The target is a transposase IS116/IS110/IS902 C-terminal domain-containing protein from Bacteroides, possibly just one domain of it.

Target sequence: MESRKRLSTFDKGDNCKSSVSQTVARSRSSILSQLDAQIANLEHEIEALIQSFPELSRNYQILISIVGVGPVTGCELIIKTENFRKLDTARKCASYAGIAPYPNESGTKKHKHKISPMGDKQLKTLLFLCARSAKDHNKEMRLYFLKKYEVEKKHFFVVMNNIANKLLRLIYNLI

Starting nanobody, numbered sequentially rather than by an antibody scheme: DVQLVESGGGLVQPGGSLRLSCAASESSFANDLIAWYRQGPGEQRELVAVITDEGTILYADSVKGRFTISRDNAKNMVYLLMSNLRPEDTAVYYCNRSGRPPWGQGTQVTVSS

Predicted structure:
């Protein structure tokens, strides 16, 4: 497993990849720019659609008012919860996303949660992105992060999971 | 954003005291969380103390009881009073908003006989 990586073919290419590599790099950059523009347009259209419905717009505005929750995450939360008609408590949402505190310490139920990779993975990712933003930009979460991570030396992902749960509780208290 | 300027470092004997200052030149940090960090020779930067705009304070265990953080919003200043200094407190001390980059030049504190 620790065999050295010999990139002799790659090394031979370094000096000979001038014209072709520049062409490929420009083509990749152009494609990425086009994809970025399409993504931005779709995000704008989704936001506009949400704001055209009063009950969605209300919840959307509440969501993005929370430091750490951006427009994309706000939209995805509304979509994933069907405007909070599904997963109508913070605990249900946390459990569905796989970020809930260990729900059963007595051993009468399984210690692990098996949730659909498609639903659980996406929502968990969104909530962790919110937690990462909040640890940097939300005063309350930043102080919590400094206390738990920097002083108490808790593992980073444990602290992120706790911040994600704190954000969920805040969201559901405001909805 | 606006970089904060640290001052007040120097050479002090064990058991001595120093007061570090943290200032912003052009904008108020009255609504900001301000953190002091330090970095000793060959070490990672570590949190020392935090003060929020609402007055909540957090200290690292290694300095609790010896260091005092305070703020004076009228003067746009945050202070770190270091008492009963030990050789292991020798470091470059930094202050900044929320404990995040960019970092200033820092102020050197050396505790040595």
């Amino acid at each position: 497993m620790e065999s050295r990586k010999r990139l002799s073919t790659f090394d031979k290419g370094d000096n000979c990849k001038s014209s072709v590599s520049q062409t490929v790099a420009r083509s990749r950059s152009s494609i990425l720019s086009q994809l970025d523009a399409q993504i931005a347009n779709l995000e704008h259209e989704i936001e506009a659609l949400i704001q055209s419905f009063p009950e969605l717009s209300r919840n959307y505005q509440i969501l993005i008012s929370i430091v750490g929750v951006g427009p994309v995450t706000g939209c995805e939360l509304i979509i994933k919860t069907e405007n909070f008609r599904k997963l109508d408590t913070a605990r249900k949402c946390a459990s569905y996303a796989g970020i809930a505190p260990y729900p059963n310490e007595s051993g009468t139920k399984k210690h692990k949660h098996k949730i659909s990779p498609m639903g659980d993975k996406q929502l968990k990712t969104l909530l962790f992105l919110c937690a990462r933003s909040a640890k940097d930009h939300n005063k309350e979460m930043r102080l919590y992060f400094l206390k738990k991570y920097e002083v108490e030396k808790k593992h980073f992902f444990v602290v992120m999971n706790n911040i994600a749960n704190k954000l969920l509780r805040l969201i559901y208290n405001l909805i | 954003d606006v970089q904060l300027v640290e001052s007040g470092g120097g050479l002090v004997q064990p058991g001595g005291s120093l007061r570090l200052s943290c200032a912003a030149s052009e904008s108020s940090f009255a609504n900001d969380l301000i953190a002091w960090y330090r970095q000793g020779p060959g070490e990672q930067r570590e949190l020392v103390a935090v003060i929020t705009d609402e007055g909540t304070i957090l200290y690292a265990d290694s300095v609790k009881g010896r260091f005092t953080i305070s703020r004076d919003n009228a003067k746009n200043m945050v202070y770190l009073l270091m008492s009963n200094l030990r050789p292991e407190d020798t470091a470059v001390y930094y202050c900044n908003r929320s404990g995040r980059p960019p970092w200033g030049q820092g102020t050197q504190v050396t505790v040595s006989s």

All structures and binding outcomes here were computed, and none was measured.

The first candidate modified the binder through D53Y and R100W, and its predicted affinity fell. D53 in CDR2 had formed a salt bridge with target K139, and R100 in CDR3 another with target D136. Tyrosine found no steady partner, while tryptophan lay against target D136 and H137 and hydrogen-bonded to the D136 backbone. Binder N31 also lost its backbone hydrogen bond to K139. The new aromatic contact apparently did not repay these losses.

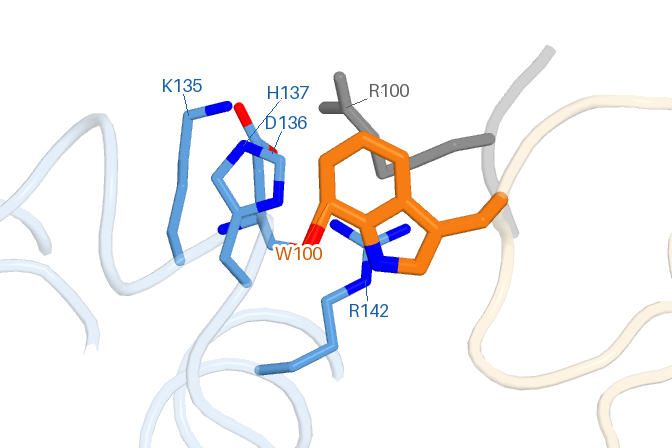
R100W near target D136, H137 and R142, with the old side chain in gray, the new one in orange and target residues in blue. Dashes in these pictures mark polar contacts in a single prediction; the description keeps to bonds found in a majority of the models.

Predicted affinity class for Y59F with R100K: essentially unaltered, so the starting design remained the running best. Position 59 in CDR2 only grazed target V151, with or without its hydroxyl. K100 lacked the salt bridge, but it stayed against target R142 and hydrogen-bonded to the backbone of target D136. A long, positive side chain seemed able to serve here without that particular ion pair.

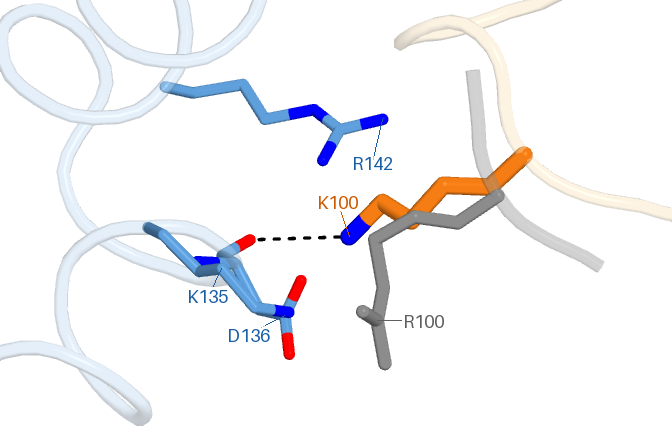
R100K beside target K135, D136 and R142.

Once D53G and R100S were made, the binder was expected to grip more loosely than the running best. Glycine had no side chain to offer target K139, and the short serine lost target D136 and only brushed R142. Both salt bridges were gone with nothing in their place, which probably explained the drop.

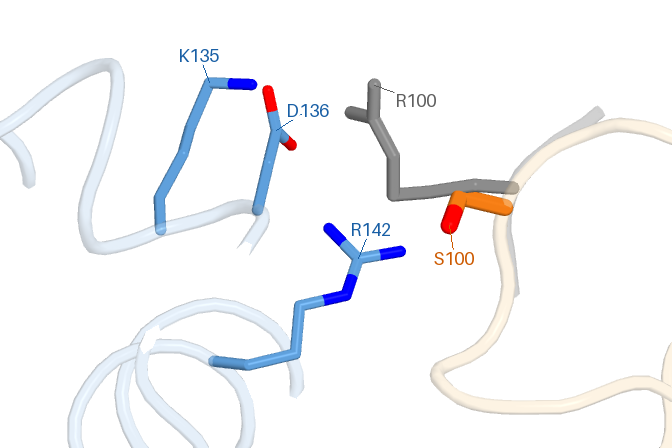
R100S with target K135, D136 and R142.

Quick pass on L33W with D53K: predicted to hurt binding badly. L33 in CDR1 had rested on target L143 and L146, a hydrophobic patch on a helix. The variant could not be placed reliably on the target, so there were no new contacts to read. Tryptophan may have been too bulky for the patch, and K53 may have repelled target K139.

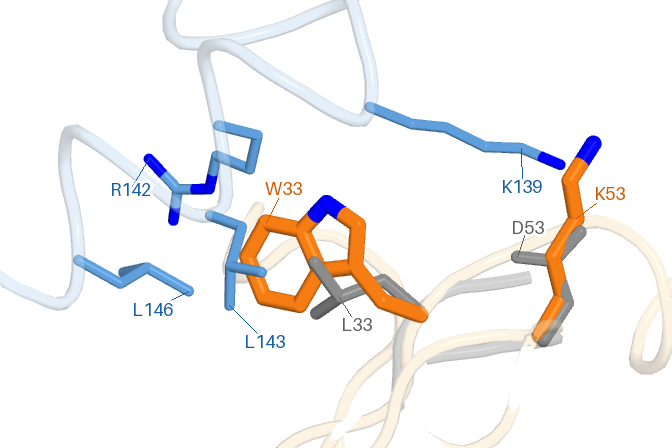
L33W and D53K laid onto the earlier design's pose, near target K139, R142, L143 and L146.

The next candidate carried L58N and R100V, and its modelled affinity fell sharply, with no dependable binding pose. L58 in CDR2 had spanned target L143, L146, K147 and V151, a largely nonpolar surface that suits leucine better than a polar amide. Valine at 100, meanwhile, lacked the length and charge to pair with target D136. Either change could have been responsible.

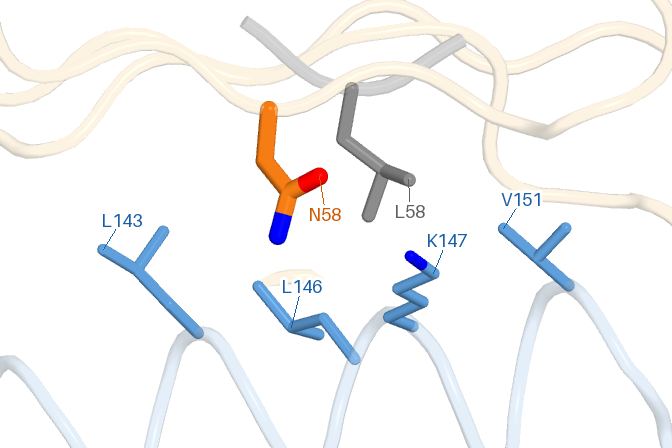
L58N with target L143, L146, K147 and V151.

Predicted affinity class for D53T with Y59R: compromised. Threonine gave up the salt bridge to target K139 and made no lasting contact, while R59 skimmed target V151 just as tyrosine had. Binder T56 also came away from target L143. The cost seemed to lie in these lost CDR2 contacts, which the arginine did nothing to replace.

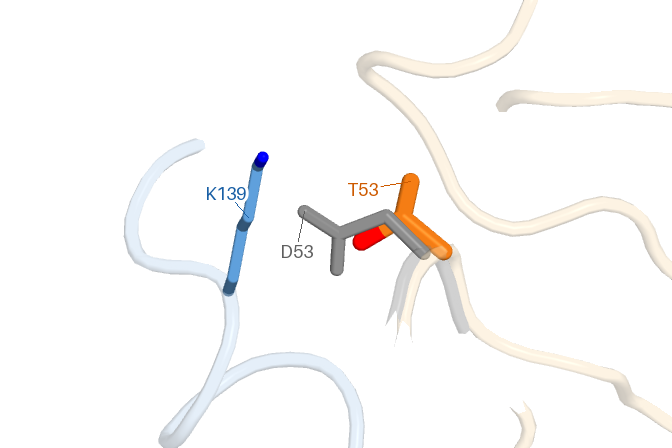
D53T and target K139.

With V50I and L58W in place, the binder was predicted to hold on far more loosely than the running best, and no convincing complex emerged. V50 in CDR2 had touched target L146, which L58 also covered. Both replacements were hydrophobic but larger, so crowding over that helix was a plausible cause.

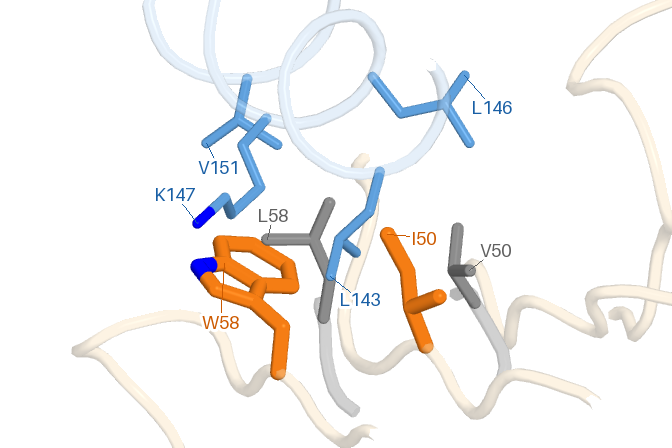
L58W and V50I near target L143, L146, K147 and V151.

A quick computed pass on D53S with S98A suggested weaker binding. S53 kept only a faint touch on target K139. In CDR3, S98 had made a backbone hydrogen bond to target R142, whereas alanine simply leaned against that residue. Binder G99 lost its own backbone bond to R142, and R100 stopped packing there, so the loop's hold on this arginine appeared to loosen. The starting design was still the running best.

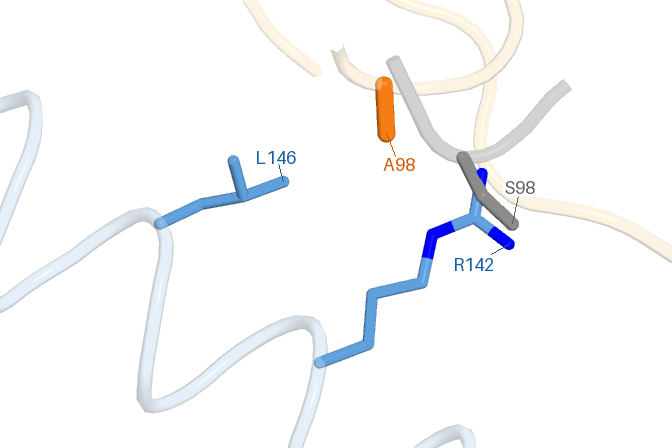
S98A beside target R142 and L146.

The binder was then modified through T52V and T56R, and its predicted affinity rose. Both CDR2 threonines had sat against target L143. R56 kept that contact and added a salt bridge to target E140, while V52 only grazed target K139. Binder L33 picked up target R142, and binder V50 picked up L143.

Arginine suited the spot, since its long stem could cover a leucine while its charged tip reached an acid, though the gain could not be assigned to one change. The salt bridge from binder D53 to K139 disappeared, so a better design did not require it. This candidate became the running best.

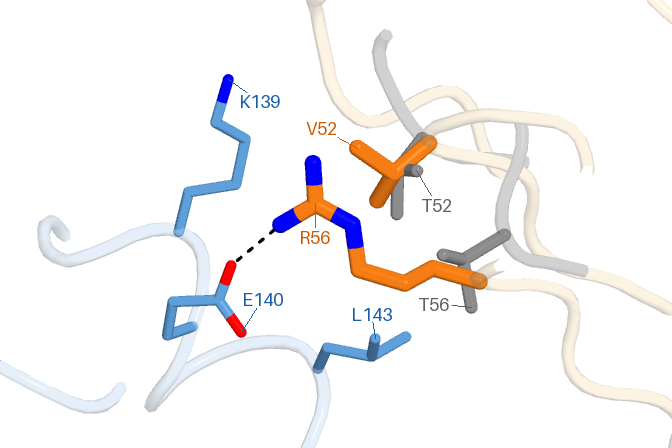
T56R and T52V with target K139, E140 and L143.

Predicted affinity class for V50A with S98W, added to that design: improved. W98 kept the backbone hydrogen bond to target R142 and spread across target H137, N138, K139 and R142, around a short loop between helices. A broad ring can lie along the stems of lysine and arginine, covering surface that serine cannot.

A50 withdrew to a light touch on target L143 and L146, and binder R56 left L143. Elsewhere, binder L33 gained packing on target L146, V52 on K139, and framework Y37 on E150. The tryptophan looked the likelier contributor, although the smaller alanine may have let the surfaces settle together. Both changes were carried forward in the new running best.

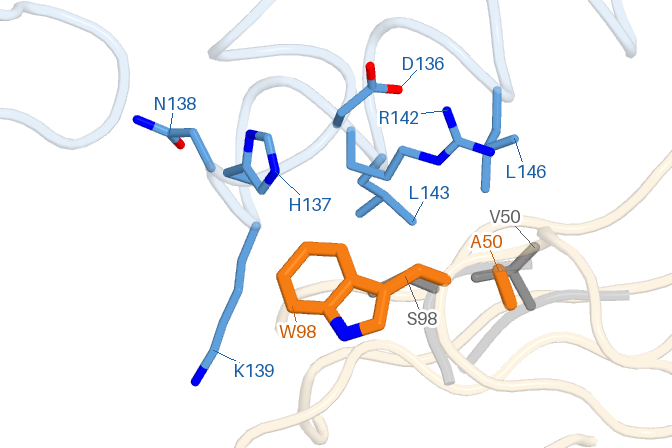
S98W and V50A among target H137, N138, K139, R142, L143 and L146.

Once L33M and R56K were made, the modelled grip was looser than that of the running best. Methionine touched the same target residues as leucine (R142, L143 and L146), and lysine kept the salt bridge to target E140. Binder V52 even gained a contact with L143, although R100 lost its salt bridge to target D136. The contacts did not clearly explain the decline.

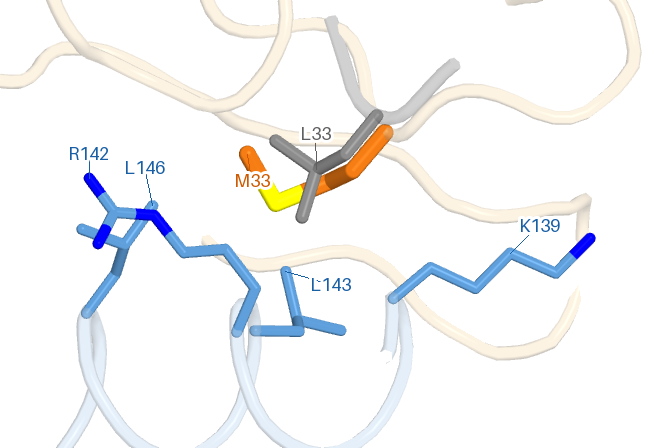
L33M with target K139, R142, L143 and L146.

Quick pass on L33N with L58G: predicted to be very damaging, with no trustworthy pose. These two binder leucines had shared the job of covering target L143 and L146. Making one polar and removing the other's side chain probably stripped away the hydrophobic center of the interface.

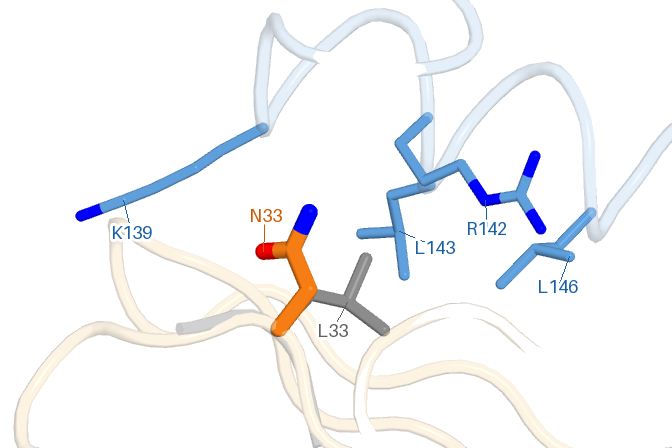
L33N laid onto the earlier design's pose, near target K139, R142, L143 and L146.

Another candidate introduced N31E and G99S, and its computed affinity fell. E31 in CDR1 kept the backbone hydrogen bond to target K139 and added a salt bridge to it. However, S99 lost the backbone bond that glycine had made to target R142, only brushing R142 and L146, and binder R100 lost its salt bridge to target D136. Glycine may have allowed a CDR3 shape that serine disfavored, and the new ion pair was not enough to compensate.

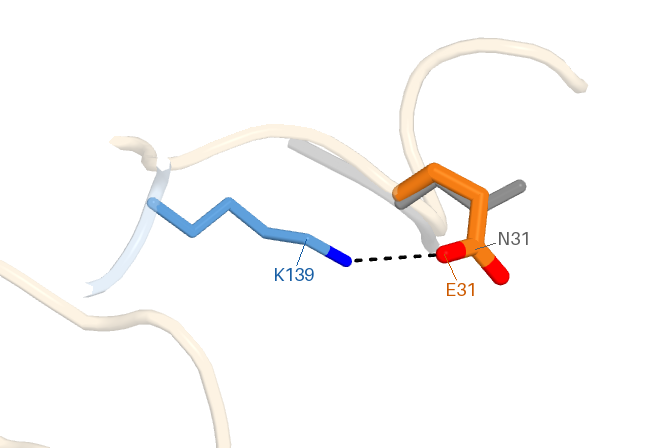
N31E beside target K139.

Predicted affinity class for L33V with A50S: severely compromised, and the binder had no reliable placement. Valine is hydrophobic but shorter than leucine, so it may have failed to reach across target R142, L143 and L146. Serine also put a hydroxyl next to those same two leucines. The two effects could not be separated.

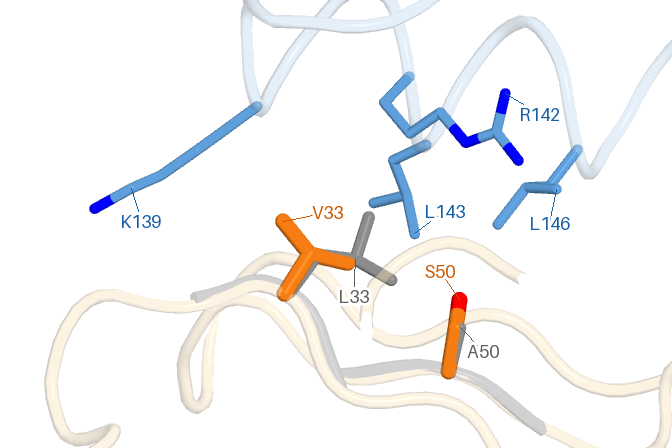
L33V and A50S laid onto the earlier design's pose, near target K139, R142, L143 and L146.

With V52D and R100H made, the binder was expected to grip far more loosely than the running best. V52 had lain against target K139, but aspartate only skimmed target L143, a poor neighbor for a charge. H100 made no steady contact, giving up arginine's packing on target D136 and R142 along with its salt bridge and hydrogen bond to D136.

Binder Y37 also lost target E150, and W98 lost target H137. Binder D53 regained its salt bridge to K139 and R56 returned to L143, but these gains apparently counted for little against such widespread losses.

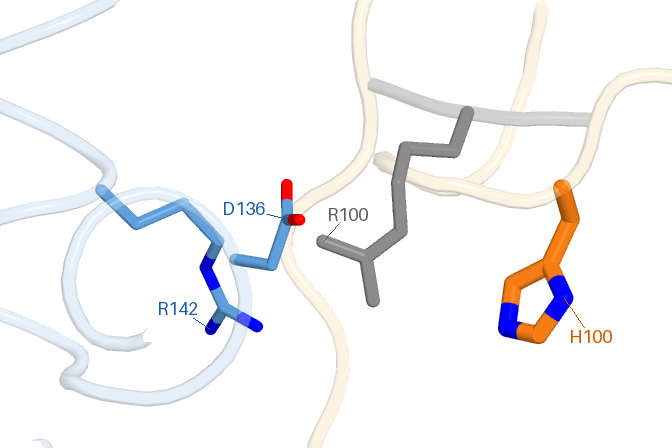
R100H with target D136 and R142.

The best design overall was the starting nanobody with V50A, T52V, T56R and S98W. It was predicted to bind far better than the start, with moderate confidence in the modelled interface.

Final sequence: DVQLVESGGGLVQPGGSLRLSCAASESSFANDLIAWYRQGPGEQRELVAAIVDEGRILYADSVKGRFTISRDNAKNMVYLLMSNLRPEDTAVYYCNRWGRPPWGQGTQVTVSS

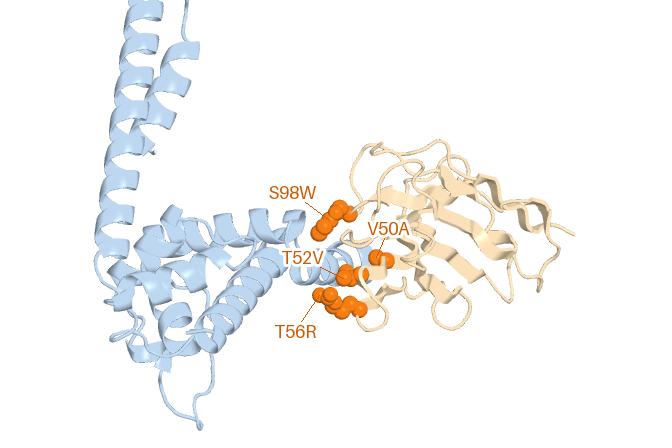
The final complex, with the target in pale blue, the binder in pale orange and the side chains that differ from the start as orange spheres.

For this target, the predictions favor a hydrophobic center with well-placed polar contacts around it. Binder L33 and L58 covered target L143 and L146, and every candidate that replaced either one did worse, usually by a wide margin. Leucine looks the safest choice at both, preferably with a small nonpolar residue such as alanine at 50. In the framework, Y37 and L47 extended the interface to target E150.

Around that center, the models favor arginine at binder position 56 for target E140, valine at 52 against target K139, and a large aromatic at 98 across target H137 to R142. They also favor keeping the backbone hydrogen bonds from N31 to target K139 and from W98 and G99 to target R142. Position 100 seems to need a long, positive side chain near target D136, either arginine or possibly lysine. Position 59 made little contact.

The predictions argue against bulky, shortened or polar replacements for the two leucines, an acid at 52, and short or uncharged residues at 100. Salt bridges to target K139 were also a poor guide, since the best design had none and candidates that gained one still did worse. All changes were tried in pairs, so these preferences for individual positions remain inferences.